Nanobody variants against a bacterial four helix bundle protein

Target, the four helix bundle protein: MAVRKLESLDAWRVAQELAYQAYVLTLEQGLAKHFALIDQVRRASLSVPANIAEGYALGTTLQFLRCLKLALGSTVELKSHLAVLRRLPIRLDSDVNAVITLSDRVARMIIGLIRSLGCRPR

Starting nanobody, numbered sequentially along the chain: QVQLVETGGGLVQPGGSLRLSCTASGFIFRFYLMTWYRQAPGKQRELVAVISSDGSDTNYTDSVRGRFTISRDNTKNMVYLQMNSLKPEDTAVYYCNVYSNDSWGQGTQVTVSS

Backbone model:
């Protein structure tokens, strides 16, 4: 990529924010005993920016596309876990819907990257 | 090669308006956070405004907030800076760039004076 610094890639910046907000959500005392759900949320959320970063660093369009598809998968997985979390009969101070909305933005940004790269020679 | 061409500068009286344009090429424009910087004579280049890749988030340095508006057109690979209520202290060469990128265009001169 002609622009080489990861910090310039906006999808990674927003994915990092998503991972942060999802992590902070799992610190809520109302979730403290839901160990399996907490672990799944943390794993999926951290995987989103990590896959974007890995694909960007590997340097080929094909490898970047592969990593972006993995990042999209993790974003959708995270949303699925948050949808379960939202339905639990617990009181949370955090706005789970805001985190879900941010995951939708990240998914749209990743889809946009995939579409733009899919039009390039292989 | 990242290429950035700034246009739209000029001489204007205090209280006036200008619209700057930036044409970007050599990279996939819609991936990146875009910025406007300015550099007054004898000063370091300073960040003026930033816009997210999808255009949904903007931020501004305090001295221009409410007076300047950054925007982008991802179909034309362009970034804009609408500058209203211009003041003499806005006099500078204005540059666009990708956030954190080290190469620069020529810039466009904005001069605000009576």
């Amino acid at each position: 990529m002609a622009v080489r610094k990861l910090e310039s890639l906006d999808a990674w910046r927003v994915a990092q924010e998503l991972a942060y907000q999802a992590y902070v959500l799992t610190l809520e005392q109302g979730l403290a005993k839901h160990f399996a759900l907490i672990d799944q949320v943390r794993r999926a959320s951290l995987s989103v920016p990590a896959n974007i970063a890995e694909g960007y660093a590997l340097g080929t369009t094909l490898q970047f596309l592969r990593c972006l598809k993995l990042a999209l998968g993790s974003t959708v997985e995270l949303k699925s876990h948050l949808a379960v979390l939202r339905r639990l009969p617990i009181r949370l101070d955090s706005d789970v819907n805001a985190v879900i909305t941010l995951s939708d933005r990240v998914a749209r940004m990743i889809i946009g990257l995939i579409r733009s790269l899919g039009c390039r020679p292989r | 090669q990242v290429q950035l061409v700034e246009t739209g500068g000029g001489l204007v009286q205090p209280g006036g308006s200008l619209r700057l344009s930036c044409t970007a090429s050599g990279f996939i424009f819609r991936f990146y956070l875009m910025t406007w910087y300015r550099q007054a004579p004898g000063k370091q280049r300073e960040l003026v405004a930033v816009i997210s890749s999808d255009g949904s988030d903007t931020n501004y340095t305090d001295s221009v907030r409410g007076r300047f508006t950054i925007s982008r057109d991802n179909t034309k690979n362009m970034v804009y800076l609408q500058m209203n209520s211009l003041k003499p202290e806005d006099t500078a060469v204005y540059y666009c760039n990708v956030y954190s990128n080290d190469s620069w265009g020529q810039g466009t001169q904005v001069t605000v004076s009576s």

All structures and binding effects here are computed, and however reasonable they look, none has been measured.

1. Asp57→Tyr with Tyr99→Trp is predicted to impair binding severely. In the starting nanobody, CDR2 Asp57 forms a salt bridge with target Arg105, and CDR3 Tyr99 makes a backbone hydrogen bond with target Ser8. The variant has no reliable pose, so removing the charge and adding bulk are both possible causes. The starting sequence remains the working design.

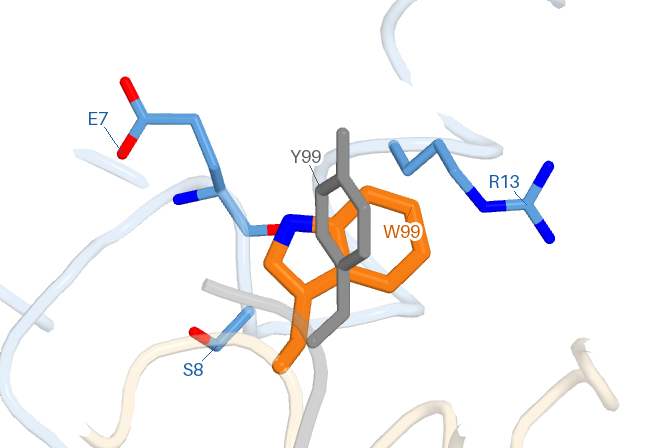
Tyr99→Trp overlaid on the earlier pose near target Glu7, Ser8 and Arg13, with the old side chain gray, the new one orange and target residues blue. Dashes in these pictures mark polar contacts in a single prediction; some don't hold up in repeat predictions, and the text doesn't count them.

2. Combining Asp57→Trp and Asp102→Tyr is predicted to impair binding greatly. Aromatic rings replace two acids that paired with target Arg105 and, from CDR3, target Lys5. No dependable complex emerges, perhaps because neither ring can balance a positive charge. Both aspartates stay.

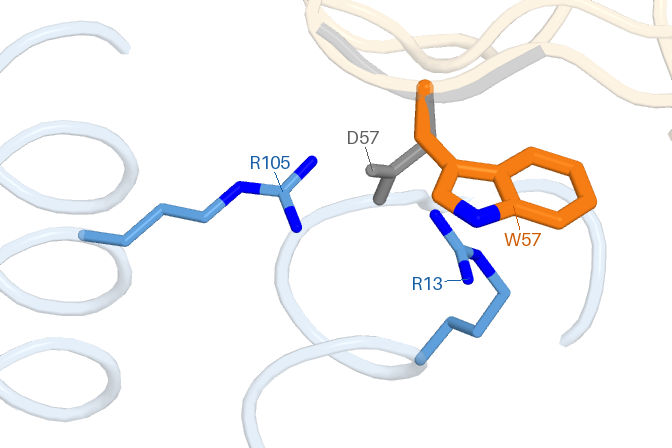
Asp57→Trp overlaid on the earlier pose beside target Arg13 and Arg105.

3. Tyr32→Trp and Tyr99→Ser together are predicted to impair binding sharply. CDR1 Tyr32 lies against target Val3, Ser8 and Leu9 and hydrogen-bonds to target Tyr56. Tryptophan is larger and lacks the hydroxyl, while serine removes the ring at 99. The variant cannot be placed with confidence and is dropped.

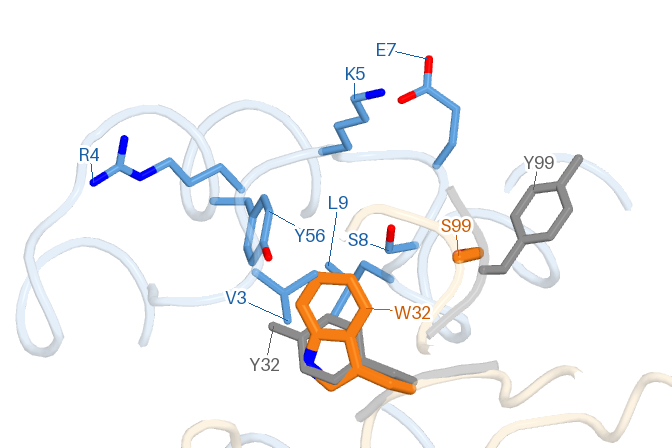
Tyr32→Trp and Tyr99→Ser overlaid on the earlier pose near target Val3, Ser8, Leu9 and Tyr56.

4. The pair Phe31→Tyr and Leu33→Gln is predicted to impair binding badly. In CDR1, Phe31 rests on target Met1, Leu9, Leu113, Ser116 and Leu117, and Leu33 on target Asp10 and Arg13. Both mutations add polarity to packing side chains, but the pose is too uncertain to show which matters. Neither is kept.

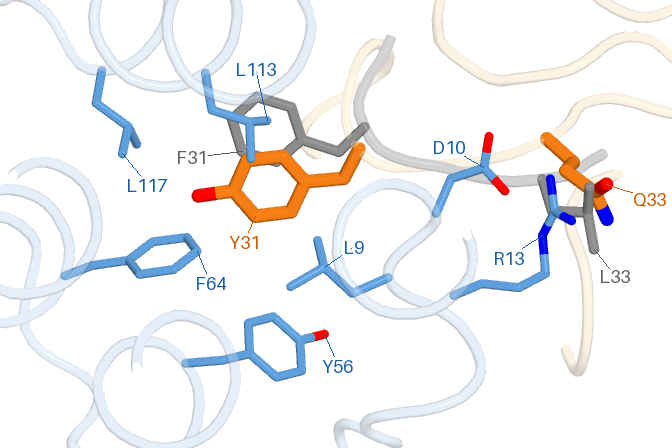
Phe31→Tyr and Leu33→Gln among target Leu9, Asp10, Arg13 and Leu113.

5. With Asp57→Gly and Asp102→Gly, the variant is predicted to impair binding heavily. The acids facing target Arg105 and Lys5 are removed again, and no reliable pose results. Since nothing bulky is added, lost charge or looser loops seem likelier causes than crowding. The working design is unchanged.

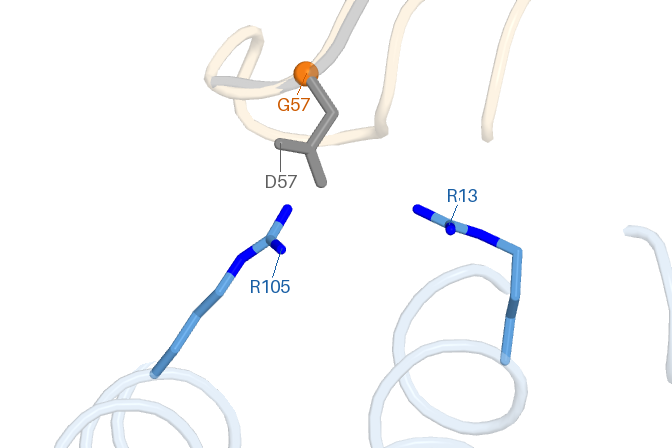
Asp57→Gly overlaid on the earlier pose beside target Arg13 and Arg105.

6. Phe27→Leu plus Leu33→Asn is predicted to impair binding by a wide margin. CDR1 loses the ring that touched target Val3, and position 33 again turns polar. The placement is uncertain, though together with variant 4 this hints that 33 prefers a nonpolar side chain. Both mutations are discarded.

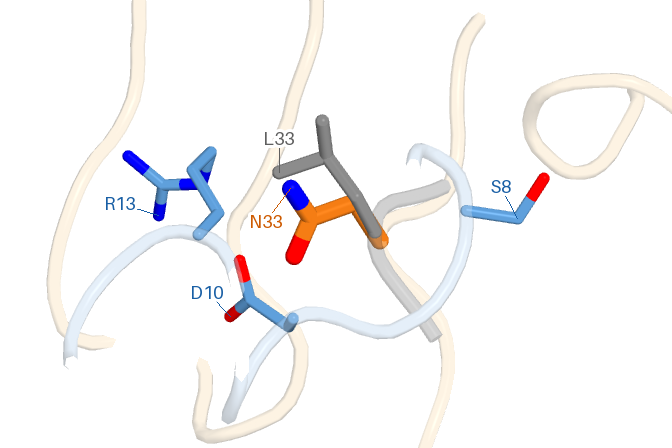
Leu33→Asn overlaid on the earlier pose near target Ser8, Asp10 and Arg13.

7. Ile28→Leu with Phe31→Tyr is predicted to improve binding. In CDR1, Ile28 only grazed target Leu117 and Arg120, whereas Leu28 settles against Leu117. Tyr31 gives up target Met1, Leu9 and Leu117, lies along Gly112, Leu113 and Ser116, and hydrogen-bonds to Ser116 and the Gly112 backbone. Its backbone bond to target Asp10 persists, and binder Leu33 gains one to target Ser8. Tyrosine can evidently fit at 31, which casts suspicion on Gln33 in variant 4. This becomes the working design.

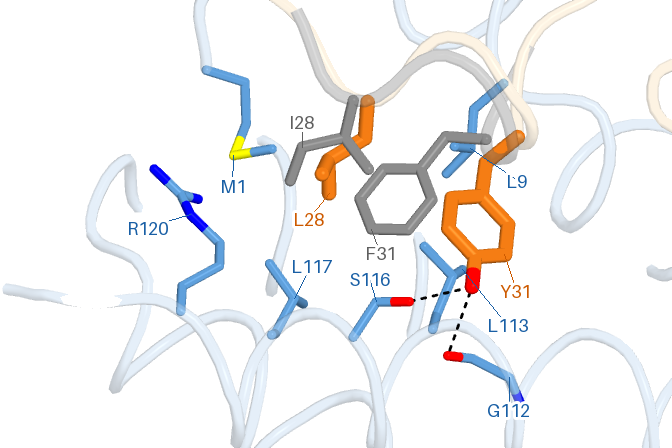
Phe31→Tyr and Ile28→Leu against target Gly112, Leu113, Ser116 and Leu117.

8. In CDR2, Ser53→Thr and Asp54→Gly are predicted to impair binding strongly. Ser53 hydrogen-bonds to target Asp10 through both backbone and side chain, while Asp54 only brushes target Arg105 in the working design. Threonine's methyl may crowd a close fit, or glycine may loosen the loop, but there is no trustworthy pose to check. The pair is dropped.

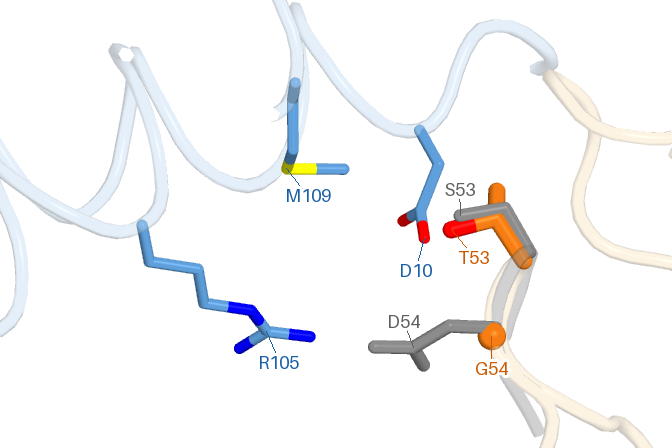
Ser53→Thr and Asp54→Gly overlaid on the earlier pose near target Asp10, Arg105 and Met109.

9. Leu28→Thr, paired with Tyr31→Phe, is predicted to impair binding greatly. A smaller, polar residue replaces the leucine on target Leu117, and position 31 loses the hydroxyl that reached target Gly112 and Ser116. No confident placement is found, and the working design stands.

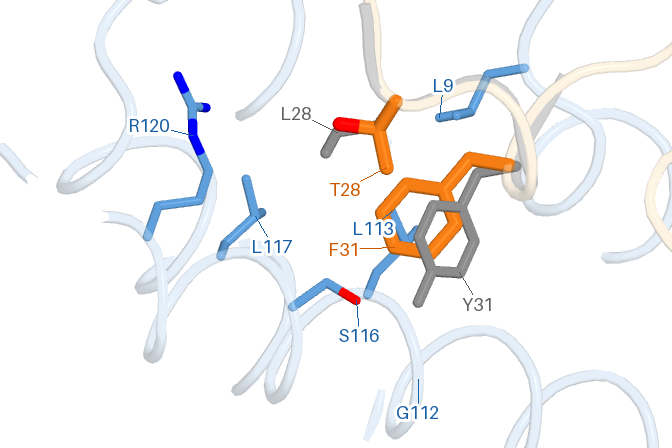
Tyr31→Phe and Leu28→Thr overlaid on the earlier pose near target Gly112, Ser116 and Leu117.

10. Tyr32→Asn with Asp102→Gln is predicted to impair binding severely. Asparagine is probably too short to cover target Val3 and Leu9 and reach Tyr56, and glutamine offers target Lys5 no charge. The modelled complex is unreliable, and neither mutation is kept.

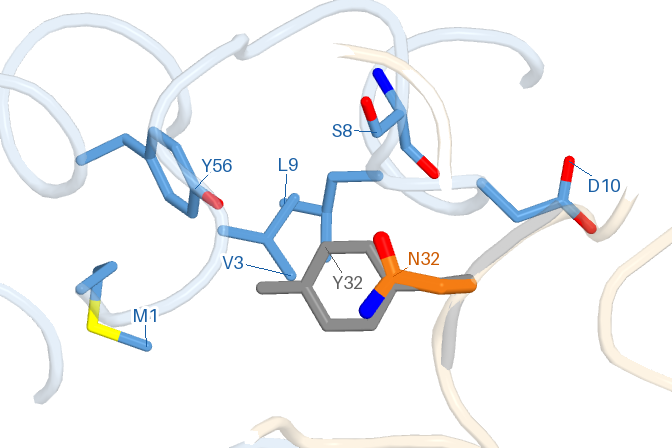
Tyr32→Asn overlaid on the earlier pose near target Val3, Leu9 and Tyr56.

11. Together, Tyr31→His and Ser53→Arg are predicted to impair binding sharply. Histidine offers target Leu113 a smaller, more polar ring. Arginine could in principle pair with target Asp10, but may be too long for the space serine occupies. The variant has no clear pose and is set aside.

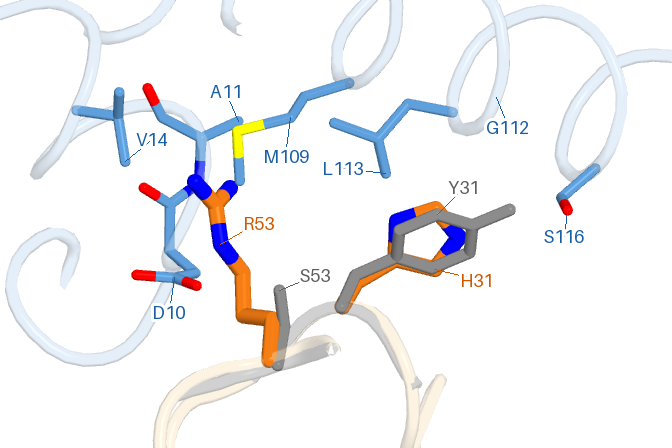
Tyr31→His and Ser53→Arg overlaid on the earlier pose near target Asp10, Met109 and Leu113.

12. The combination of Tyr32→Thr and Asp57→Tyr is predicted to impair binding badly. It removes both the ring that reaches target Tyr56 and an acid that now bridges target Arg13 as well as Arg105. With the pose uncertain, the two losses cannot be weighed separately. The working design keeps both residues.

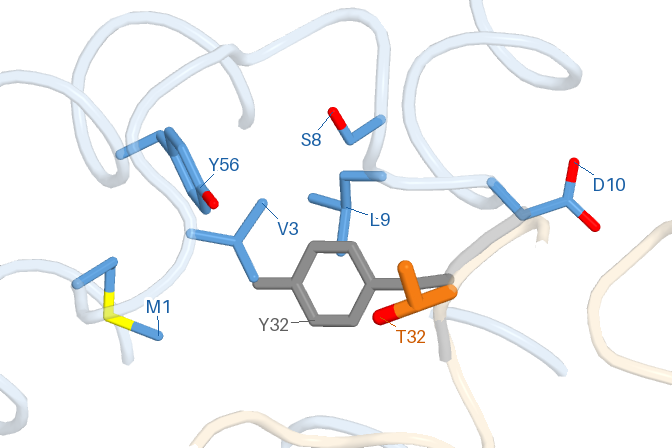
Tyr32→Thr overlaid on the earlier pose near target Val3, Leu9 and Tyr56.

13. Tyr31→Phe alongside Ser100→Met is predicted to improve binding. Phe31 loses the hydroxyl's hydrogen bonds but keeps the packing on target Gly112, Leu113 and Ser116 and the backbone bond to Asp10. In CDR3, Ser100 hardly reached the target, whereas Met100 lies against target Lys5 and Glu7, plausibly using their aliphatic stems. Binder Asp102 loses its salt bridge with Lys5. That bridge and the hydroxyl thus appear dispensable here, making Thr28 the likelier problem in variant 9. Both mutations enter the working design.

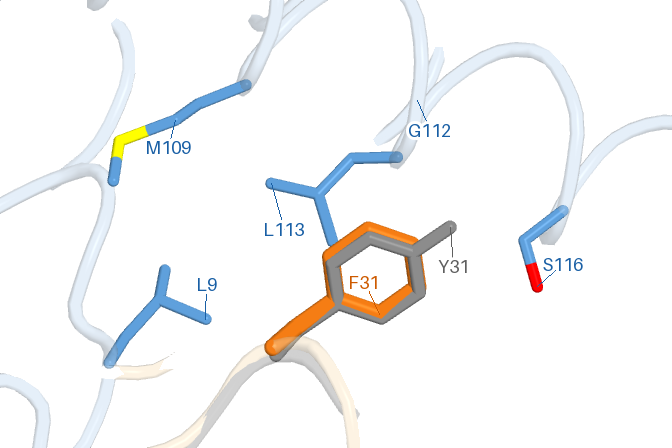
Tyr31→Phe beside target Gly112, Leu113 and Ser116.

14. Phe27→Met and Met100→Arg are predicted to impair binding greatly. Position 27 leaves target Val3 for Arg120. Arg100 forms a salt bridge with target Glu7 and a backbone hydrogen bond with Lys5, but brings its charge close to that lysine. Binder Gln1 and Val2 also gain contact with target Met1, and binder Asn101 with target Val3. Repulsion and the lost ring may outweigh these additions. The variant is dropped.

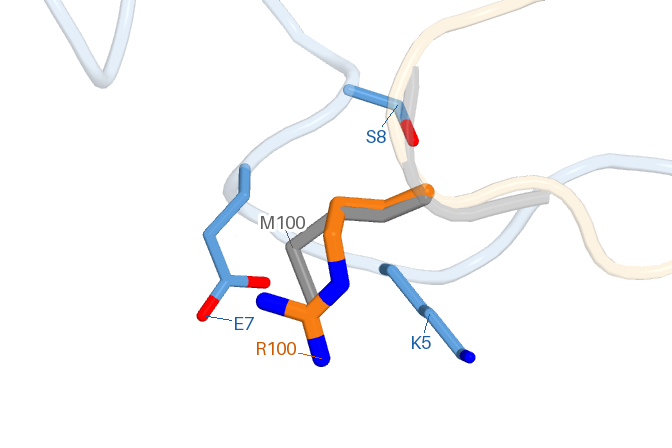
Met100→Arg near target Lys5, Glu7 and Ser8.

15. Leu33→Ile with Asp54→Glu is predicted to improve binding. Ile33 preserves the backbone bond to target Ser8 and the packing on Asp10 and Arg13. Glu54, like Asp54 in the working design, forms a salt bridge with target Arg105, while binder Met100 loses touch with target Glu7. The contacts do not explain the gain. Both conservative mutations are carried forward.

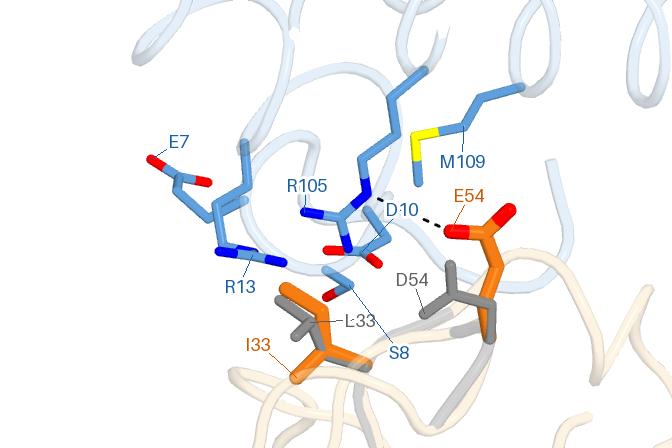
Leu33→Ile and Asp54→Glu near target Ser8, Asp10, Arg13 and Arg105.

16. Tyr32→Phe and the reversion Ile33→Leu are predicted to impair binding strongly. Phe32 still covers target Val3, Ser8 and Leu9 but cannot hydrogen-bond to Tyr56, and Leu33 makes the same contacts as isoleucine. The missing hydroxyl is the likelier cause, although the reversion may contribute. Tyr32 and Ile33 stay.

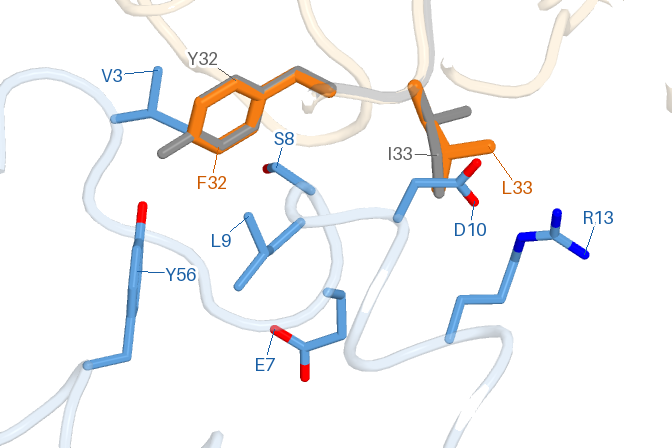
Tyr32→Phe and Ile33→Leu near target Ser8, Leu9, Asp10 and Tyr56.

17. Ser53→Gly plus Ser56→Asp is predicted to impair binding. Gly53 retains the backbone bond to target Asp10 but loses the side-chain bond and packing. Binder Asp56 turns a hydrogen bond with target Arg105 into a salt bridge, which may add little because binder Glu54 and Asp57 already pair with that arginine. Both serines are retained.

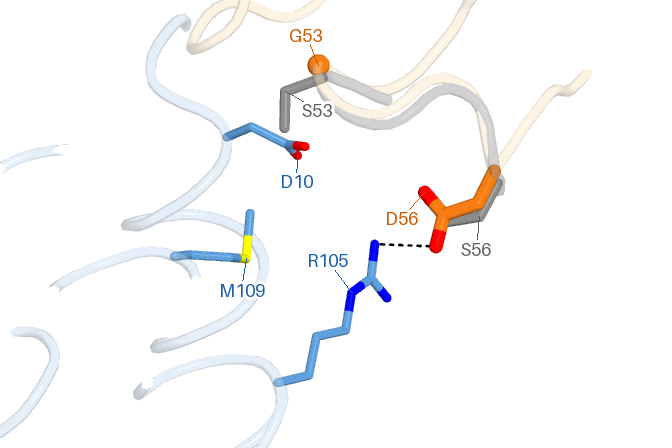
Ser53→Gly and Ser56→Asp near target Asp10, Arg105 and Met109.

18. With Ser56→Thr and Tyr99→Gly, the variant is predicted to impair binding. Thr56 loses the hydrogen bond to target Arg105, and Gly99 gives up tyrosine's packing on target Glu7 and its backbone bond to Ser8. Binder Val98 picks up a backbone bond to Ser8 and binder Val2 touches target Ala2, apparently without making up the loss. Neither mutation is adopted.

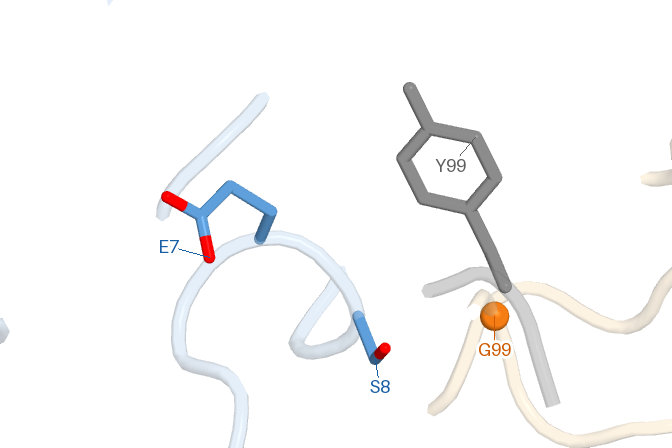
Tyr99→Gly beside target Glu7 and Ser8.

19. Phe31→Leu and Tyr99→Arg are predicted to impair binding severely. Leucine may fill the surface at target Gly112, Leu113 and Ser116 less well than a flat ring, and arginine replaces the ring on target Glu7. Despite the possible charge pairing there, no reliable pose emerges, and the pair is discarded.

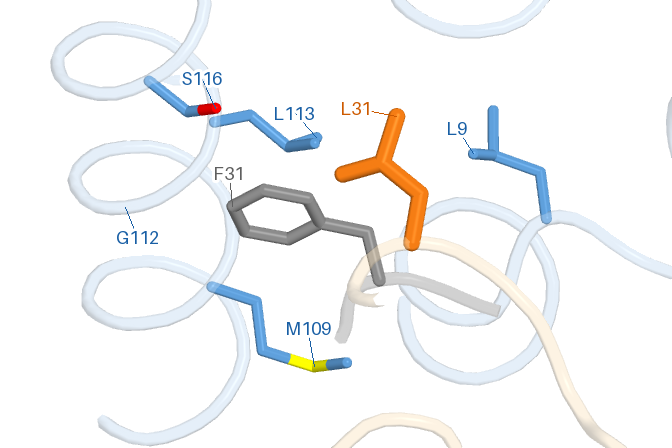
Phe31→Leu overlaid near target Gly112, Leu113 and Ser116.

The best design overall is variant 15, which has a confidently modelled interface and is predicted to bind far better than the start. It carries Ile28→Leu, Leu33→Ile, Asp54→Glu and Ser100→Met, with position 31 back at phenylalanine.

Final nanobody: QVQLVETGGGLVQPGGSLRLSCTASGFLFRFYIMTWYRQAPGKQRELVAVISSEGSDTNYTDSVRGRFTISRDNTKNMVYLQMNSLKPEDTAVYYCNVYMNDSWGQGTQVTVSS

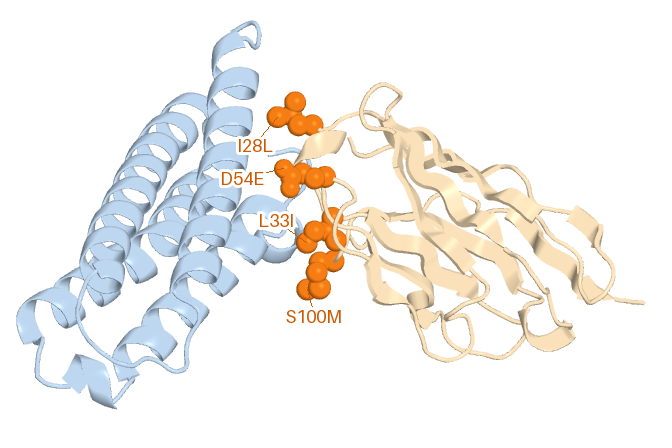
The final complex, with the target pale blue, the nanobody pale orange and side chains that differ from the start as orange spheres.

Because the mutations came in pairs, single-position preferences are inferences. In CDR1, the predictions favor Phe27 on target Val3, Leu28 on target Leu117, and phenylalanine or tyrosine at 31 against target Gly112, Leu113 and Ser116. They favor Tyr32, with its hydroxyl on target Tyr56, and a nonpolar residue such as isoleucine at 33. The backbones at 31 and 33 bond to target Asp10 and Ser8.

In CDR2, they favor the small hydroxyls of Ser53 and Ser56 for target Asp10 and Arg105, and acids at 54 and 57 for target Arg105, with Asp57 also reaching Arg13. In CDR3, they favor Val98 on target Val3, Tyr99 along target Glu7 and Ser8, and an uncharged, flexible Met100 against target Lys5.

The predictions argue against polar residues at 28 or 33, replacing Tyr32, Ser53 or Tyr99, removing the charge at 57, and placing a positive charge beside target Lys5. A new salt bridge alone is a poor guide, since variants 14 and 17 each gain one and are still predicted to bind worse.